The starting design was an 89-residue minibinder, modelled with its second and third helices lying against the bacterial damage-inducible protein DinB.

Target sequence: MKEQILETWYINNRVNLMLLDAISDKGFECTLSKRGGRNVALQFAHMHLVRLYRIENYAKDLVKDQTRIDKEKKVTRDLLKKCLNESADAMAEFIGSGIDNEGKIKGFKRGVIPMLGYLISHEAHHRGSILLTLKTCGHPMPKEVRYGIWEWNRI

Starting binder: QSDSLSDVFSFLLAVLLQSSSPEEADEIFDFAYKALENVKDELLKAVKENIKDPDVKSELQIQIYEMYDQELDYLQELEAEFERERERQ

This is the structural model for those sequences.
């Protein structure tokens, strides 16, 4: 059970990595806003930040060495991949501690499984916005990517 | 609570946009994005400085970021809708 729960989290992270590999440099700059909204790169950066916020006050050692993203500088594919892999590992350790504690985890009263569902749902929400943004800007993802991110038996 | 604040913000923004030239609407959106960022930052600062219980602190910080995330999405959607209406006439 613990291994399936952690694998579920890592499958979710690999979906992000598949998109990061497929999105062009121009795709990362796409946005629905000509001003203060998040472009595609910043939406991925936001996922990383939310992962860290969930851990920081309860297990500071898990996030002390995490790479931080400066939104005022160029956010590259390589930086996003590094960050998401780092925060995925930190989150997997945090989730693993909750599983080892009878499914109880600090910062989420309903337990580790509902927290996992929340985190995946949050990142899937932003992936939906990313795909829509890319399509609207004329940089749609190819069918292989759009369907491939749903093939959780293979990812 | 957060819904009440969001409803007031949305109503005032809609009223301002109805009365605006295209140039004024751009300034209203610029202000709205900056105001949202400033509100988030000030609320986070207030939590950091005044909340000592780590569970309460973390819960409030998460709620502030969730509110910010939802309001930013709404503002982005409103801007996109405004641009589509402008193109239609």

Helix 2 and the far end of helix 3 flanked a positively charged target loop running from Leu32 to Arg38, and offered it several acidic side chains. The earlier turns of helix 3 crossed a helical patch of the target that included His46, Tyr53, Asn57 and Tyr58. Every structure here, and every gain, loss or tie, came from computation rather than measurement. Each trial was compared with the best design so far, called the reference.

Trial 1 made E66D and L72M. Binder Glu66 had hydrogen-bonded to target Tyr118, and Leu72 had rested against target Arg38. Edited this way, the binder was predicted to bind about as strongly, so the reference stayed. The shorter Asp66 kept the hydrogen bond, while Met72 only grazed the target loop. Contacts elsewhere came and went, perhaps cancelling out.

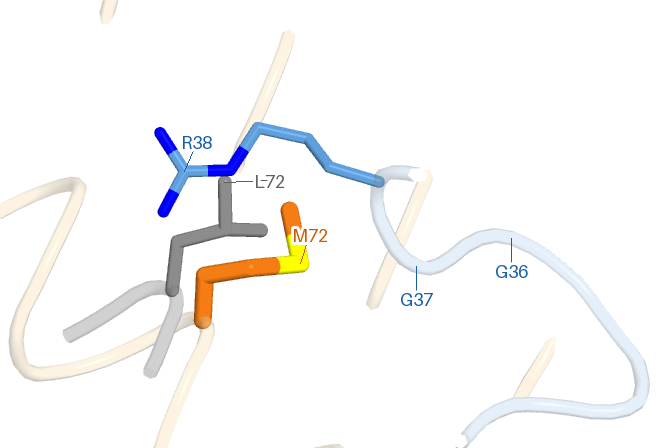
L72M beside target Gly36, Gly37 and Arg38, with the old side chain gray, the new one orange and the target's residues blue. Each close-up shows one of several predicted models, with close polar atoms joined by dashes; the text goes by what most predictions agree on, which may be fewer bonds.

Trial 2 combined D30N, E37Q and Q76N. Binder Asp30 and Glu37 had formed salt bridges with target Arg35 and Lys71, respectively, and Gln76 had hydrogen-bonded to the backbone of target Arg38. The model suggested little effect on recognition, and the changes were not kept. All three new amides made only faint contact, so those bonds seemed dispensable, possibly because binder Glu83 picked up a bridge to target Arg35.

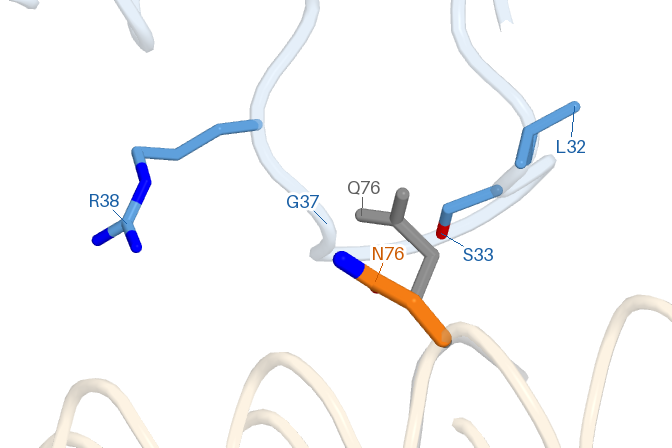
Q76N with target Leu32, Ser33, Gly37 and Arg38.

Trial 3 tried E83N alone, at a binder glutamate that had paired with target Lys34. Engagement looked likely to be preserved, and the reference stood. Asn83 had no lasting contact, and binder Asp26 also let go of target Lys34. Exposed salt bridges compete with water, which may explain why these mattered so little.

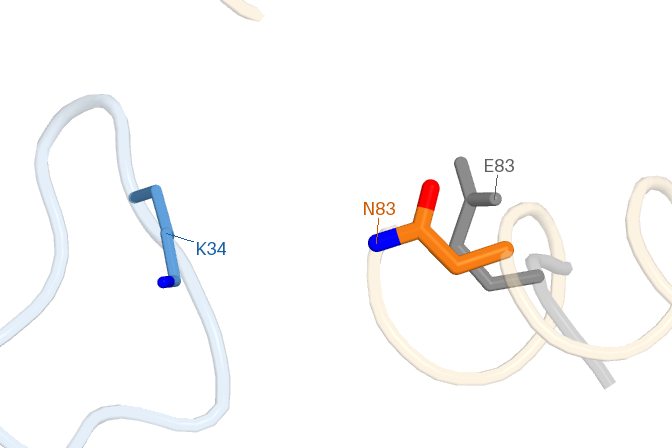
E83N next to target Lys34.

Trial 4 introduced D55W and E66L. Binder Asp55 had hydrogen-bonded to target Tyr58, as Glu66 had to target Tyr118. On predicted binding, the advantage went to the reference. The variant could not be placed reliably, so its contacts were unknown. Both changes replaced a carboxylate, a good partner for tyrosine, with a hydrophobic side chain, and either could have been responsible.

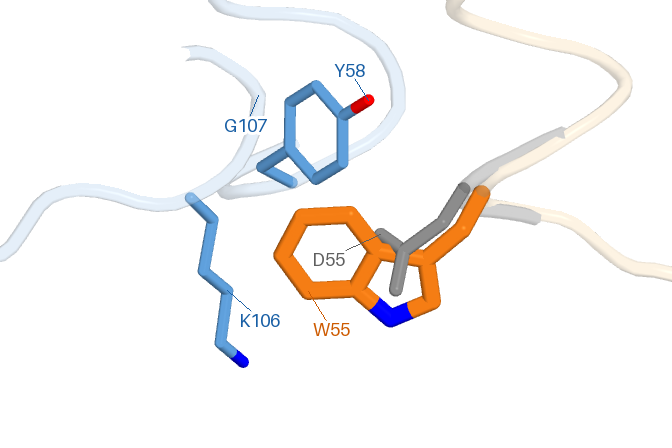
D55W near target Tyr58, Lys106 and Gly107.

Trial 5 made Q61V, D69N and L72I. Binder Gln61 had hydrogen-bonded to target Asn57, Asp69 had engaged target Arg38 and His46, and Leu72 had leaned on that same arginine. The changes undermined the predicted interaction and were dropped. No dependable arrangement emerged. Losing the charge beside the arginine may have hurt, but so might adding valine and isoleucine, which branch near the backbone and suit helices less well.

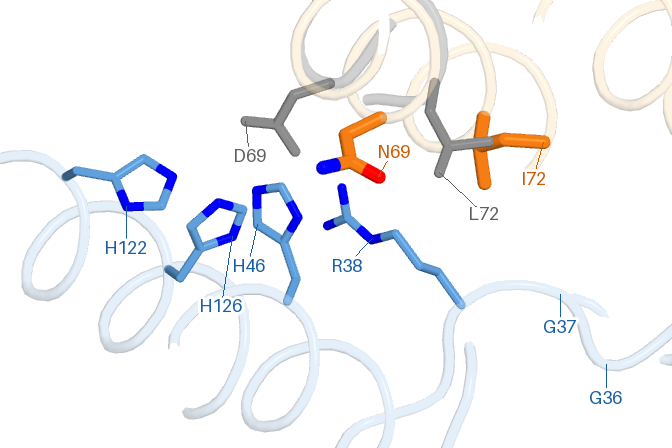
D69N and L72I with target Gly36, Gly37, Arg38, His46, His122 and His126.

Trial 6 paired Y33Q with E66I. Binder Tyr33 had lain across target Arg35, Gly36 and Gly37 while hydrogen-bonding to target Ser33, and Glu66 had bonded to target Tyr118. So edited, the binder was expected to bind less strongly, and the reference held. Its position on the target became uncertain. A flat ring can cover a glycine-rich loop better than glutamine can, though the second hydrophobic replacement for Glu66 was also a suspect.

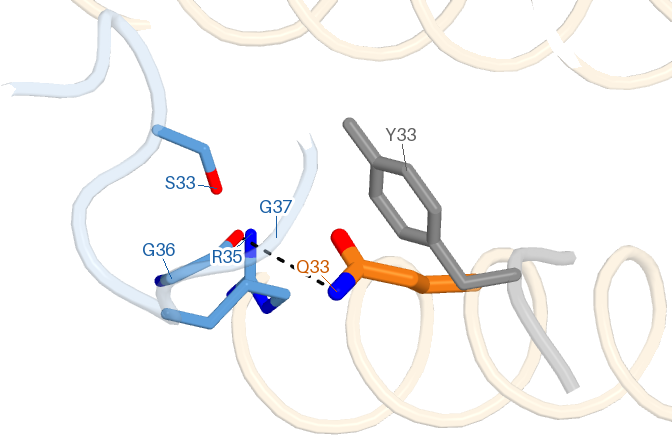
Y33Q over target Ser33, Arg35, Gly36 and Gly37.

Trial 7 brought F29L, K57Q and S58T. Binder Phe29 had pressed against target Arg35 and Ser58 against target Tyr58, while Lys57 had no regular partner. The model suggested enhanced recognition, and this variant became the reference. Leu29 and Thr58 kept the old packing, and both Gln57 and Thr58 hydrogen-bonded to target Asn57, which binder Gln61 released. An asparagine can both donate and accept hydrogen bonds, so two neutral polar partners plausibly suited it, although no change was tested alone.

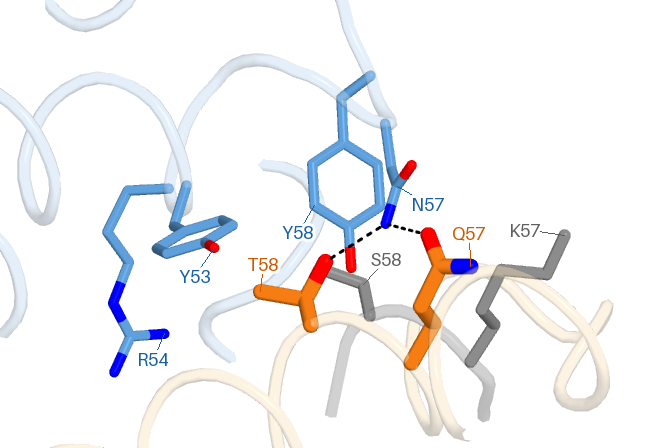
S58T and K57Q facing target Tyr53, Arg54, Asn57 and Tyr58.

Trial 8 made E79F and F82Y. Binder Glu79 had hydrogen-bonded to target Ser33 and formed a salt bridge with target Arg35, whereas Phe82 had made no sustained contact. Engagement was predicted to be impaired, and neither change was kept. The model found no convincing placement. Phenylalanine could supply neither of the glutamate's polar bonds, making E79F the likelier cause.

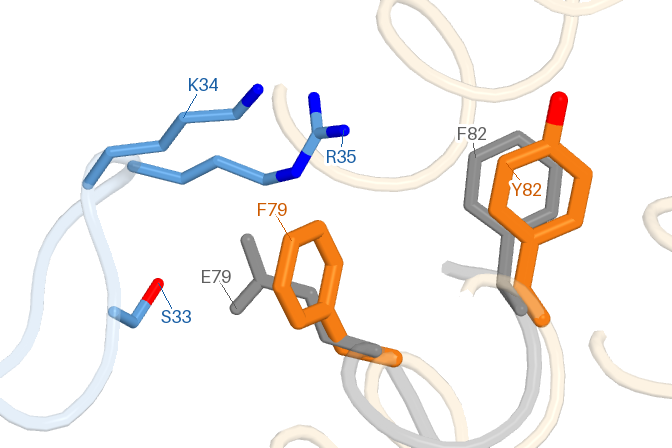
E79F and F82Y, laid onto the earlier design's pose, with target Ser33, Lys34 and Arg35.

Trial 9 tested S20K, at a binder loop serine with no steady hold on the target. The predicted advantage went to the variant, which became the reference. Lys20 did not engage the target either. Binder Ile62 newly settled against target Tyr53, but the contacts did not explain how a distant lysine helped.

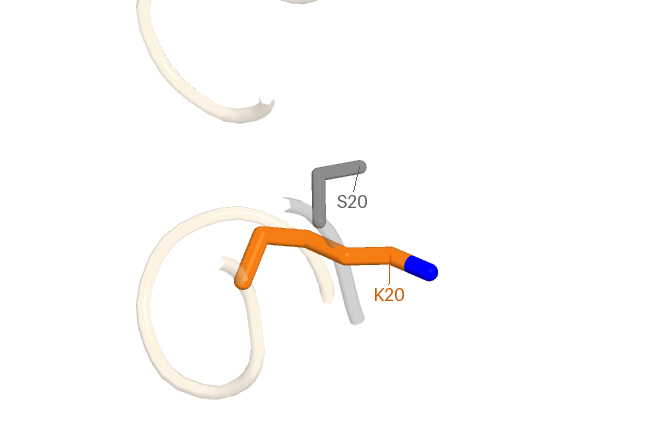
S20K, with no target residue close enough to be drawn.

Trial 10 combined D26E, L29V and Y33N. All three binder residues had touched target Arg35: Asp26 through a salt bridge and a backbone hydrogen bond, Leu29 and Tyr33 through packing. The predicted interaction was severely undermined, and the reference remained. With no trustworthy complex to inspect, one reading was that shrinking two side chains and lengthening the acid spoiled the cradle around that arginine.

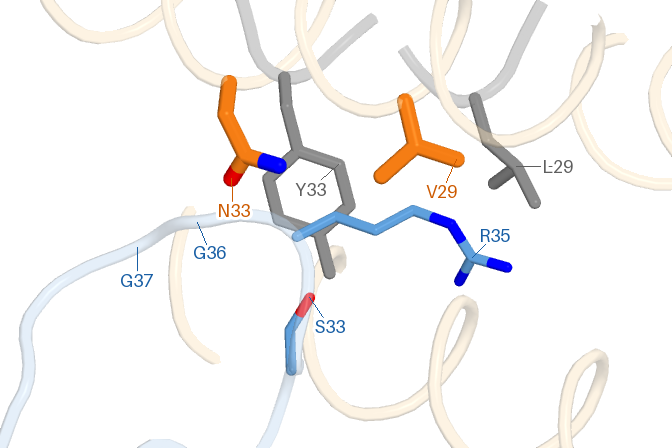
Y33N and L29V beside target Ser33, Arg35, Gly36 and Gly37.

Trial 11 made D55Y, T58Q and E79R. Binder Asp55 had hydrogen-bonded to target Tyr58, Thr58 to target Asn57, and Glu79 had held target Ser33 and Arg35. This binder was predicted to bind far less strongly and was discarded. It had no well-defined placement. Arg79 would have put a positive charge beside target Arg35, a likely source of repulsion, though the two bulkier side chains could also have disrupted the helical patch.

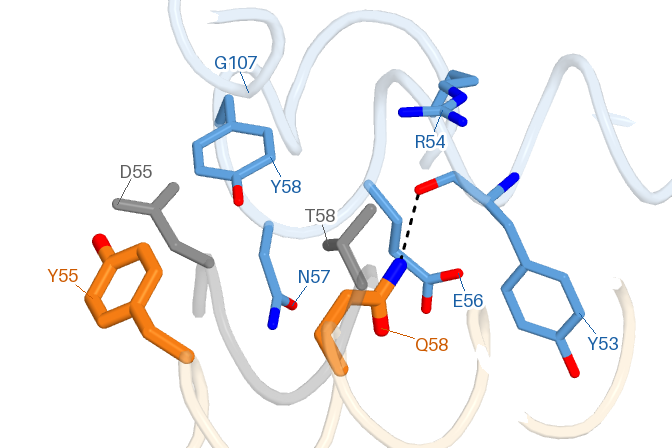
T58Q and D55Y with target Tyr53, Arg54, Glu56, Asn57, Tyr58 and Gly107.

Trial 12 paired P54D with Q76Y. Binder Pro54 had sat against target Asn57, its backbone hydrogen-bonded to target Tyr58, and Gln76 by then rested on target Leu32. The model pointed to enhanced recognition, and both changes entered the reference. Asp54 kept the proline's contacts. Tyr76 covered target Leu32 and Ser33 and hydrogen-bonded to the backbone of target Arg38. A broad ring with a polar tip probably suited this loop, but Asp54, an acid well placed to steady the start of a helix, may have contributed.

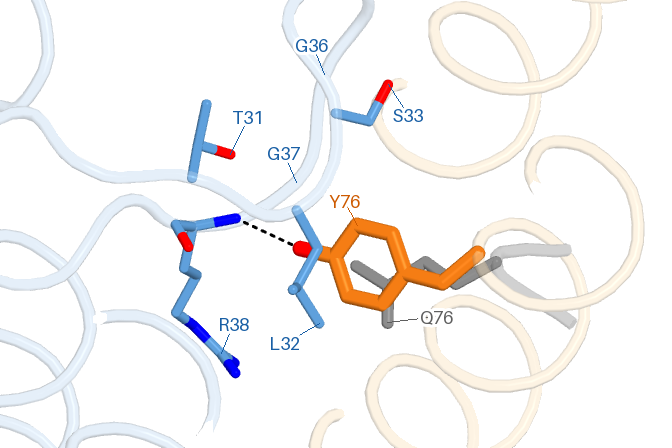
Q76Y against target Thr31, Leu32, Ser33, Gly36, Gly37 and Arg38.

Trial 13 made D55E and Y65L. Binder Asp55 had hydrogen-bonded to target Tyr58, and Tyr65 had nestled against target His46, Leu49 and Tyr53. Engagement was expected to be roughly preserved, so the reference was unchanged. Glu55 traded the hydrogen bond for a salt bridge with target Lys109, while Leu65 still met target His46 and Tyr53. That patch apparently accepted a hydrophobic side chain without a ring.

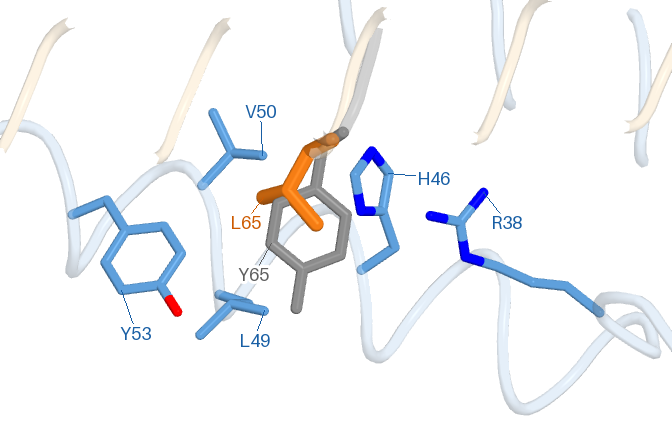
Y65L with target Arg38, His46, Leu49, Val50 and Tyr53.

Trial 14 combined V39A, Y65L and F82H. Of the three binder residues, only Tyr65 had steady contacts, with target His46, Leu49 and Tyr53. Predicted binding favored the variant, and it became the reference. Leu65 packed as in the previous trial, and neither Ala39 nor His82 engaged the target. The contacts did not account for the gain. Those two changes may have acted through the binder's own fold, or D55E may have masked a benefit of Leu65 earlier.

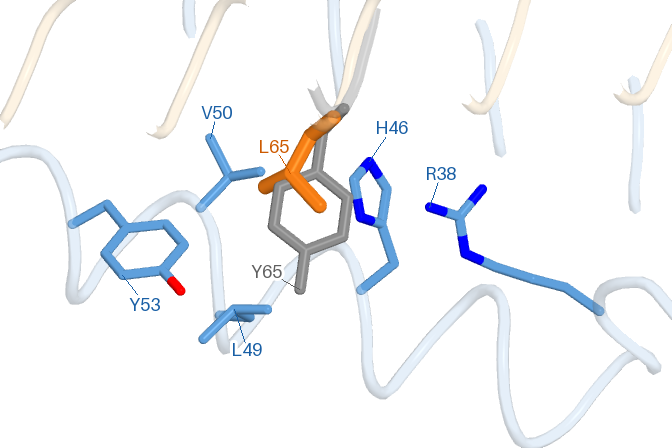
Y65L among target Arg38, His46, Leu49, Val50 and Tyr53.

Trial 15 tried D3G, D55E and D69S. Binder Asp3 had no stable target contact, Asp55 had hydrogen-bonded to target Tyr58, and Asp69 had formed a salt bridge with target Arg38. The changes weakened the modelled interaction and were left behind. Gly3 gained no contact, Glu55 only brushed the tyrosine, and Ser69 held the arginine by a hydrogen bond alone. Since D55E had already appeared in a tie, the lost charge at position 69 was the leading suspect, consistent with trial 5.

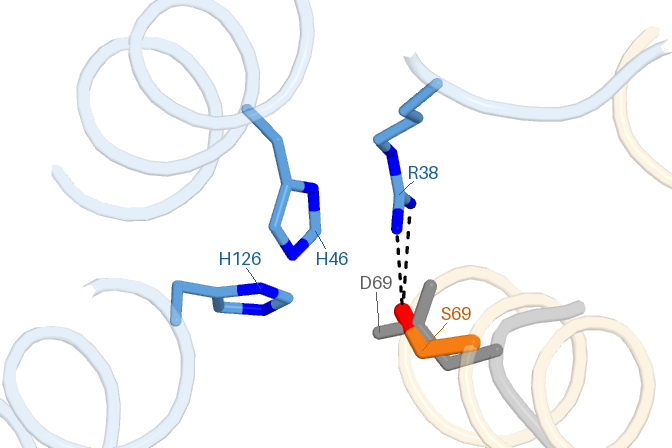
D69S near target Arg38, His46 and His126.

Trial 16 made S21T and I62L. Binder Ser21 lay in a loop without a target partner, and Ile62 had leaned on target Tyr53. The edited binder was predicted to bind about as strongly, and the reference stayed. Thr21 remained unengaged. Leu62 reached target Val50 as well as Tyr53, while binder Thr58 lost a hydrogen bond to target Tyr58. Either hydrophobic shape seemed to fit.

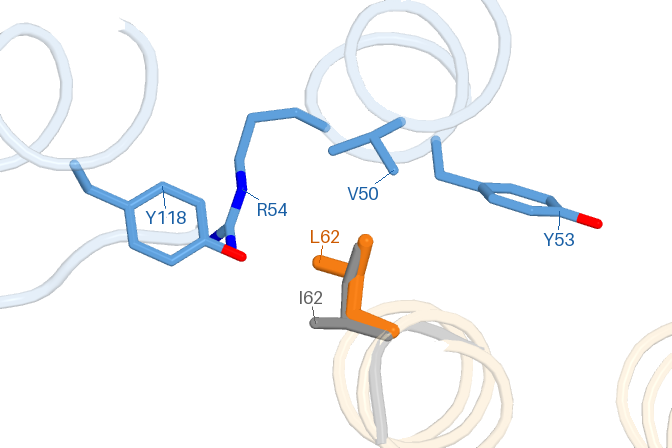
I62L with target Val50, Tyr53, Arg54 and Tyr118.

Trial 17 combined D26A, E66D and E83N. Binder Asp26 had formed a salt bridge with target Arg35, while Glu66 and Glu83 by then only skimmed target Tyr118 and Arg35, respectively. The model suggested hindered recognition, so none was kept. Ala26 scarcely reached the arginine, and two hydrogen bonds to target Tyr58 disappeared. Asp66 found target Tyr53 and Arg54, and Asn83 bonded to the backbone of target Leu32, evidently without compensating. E66D and E83N had both been tolerated in the starting design, which pointed tentatively to D26A.

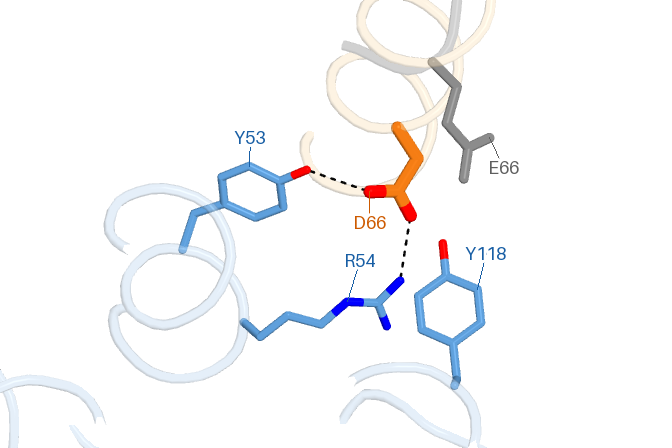
E66D beside target Tyr53, Arg54 and Tyr118.

The best design overall came from trial 14, carrying S20K, F29L, V39A, P54D, K57Q, S58T, Y65L, Q76Y and F82H. It had a confidently modelled interface and was predicted to bind far better than the start.

Final binder: QSDSLSDVFSFLLAVLLQSKSPEEADEILDFAYKALENAKDELLKAVKENIKDDDVQTELQIQILEMYDQELDYLYELEAEHERERERQ

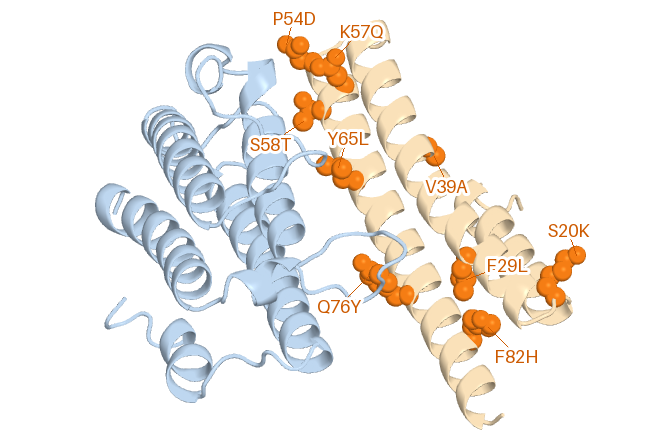
The whole final complex, with the target pale blue, the binder pale orange and side chains that differ from the start as orange spheres.

At the target's basic loop, the predictions favored acids at binder positions 26 and 79 for target Arg35, and at 69 for target Arg38. Around them they favored packing from Leu29, Tyr33 and Tyr76. At the helical patch, they favored neutral polar side chains at binder 57 and 58 for target Asn57, an acid at 55, and hydrophobic side chains at 62 and 65 against target Tyr53. The salt bridges from binder 30, 37 and 83 looked optional.

Most changes came in groups, so the warnings are inferences too. The predictions leaned against neutralizing or reversing the acids at binder 26, 69 and 79, shrinking Tyr33, placing a large aromatic at 55, or making 66 hydrophobic.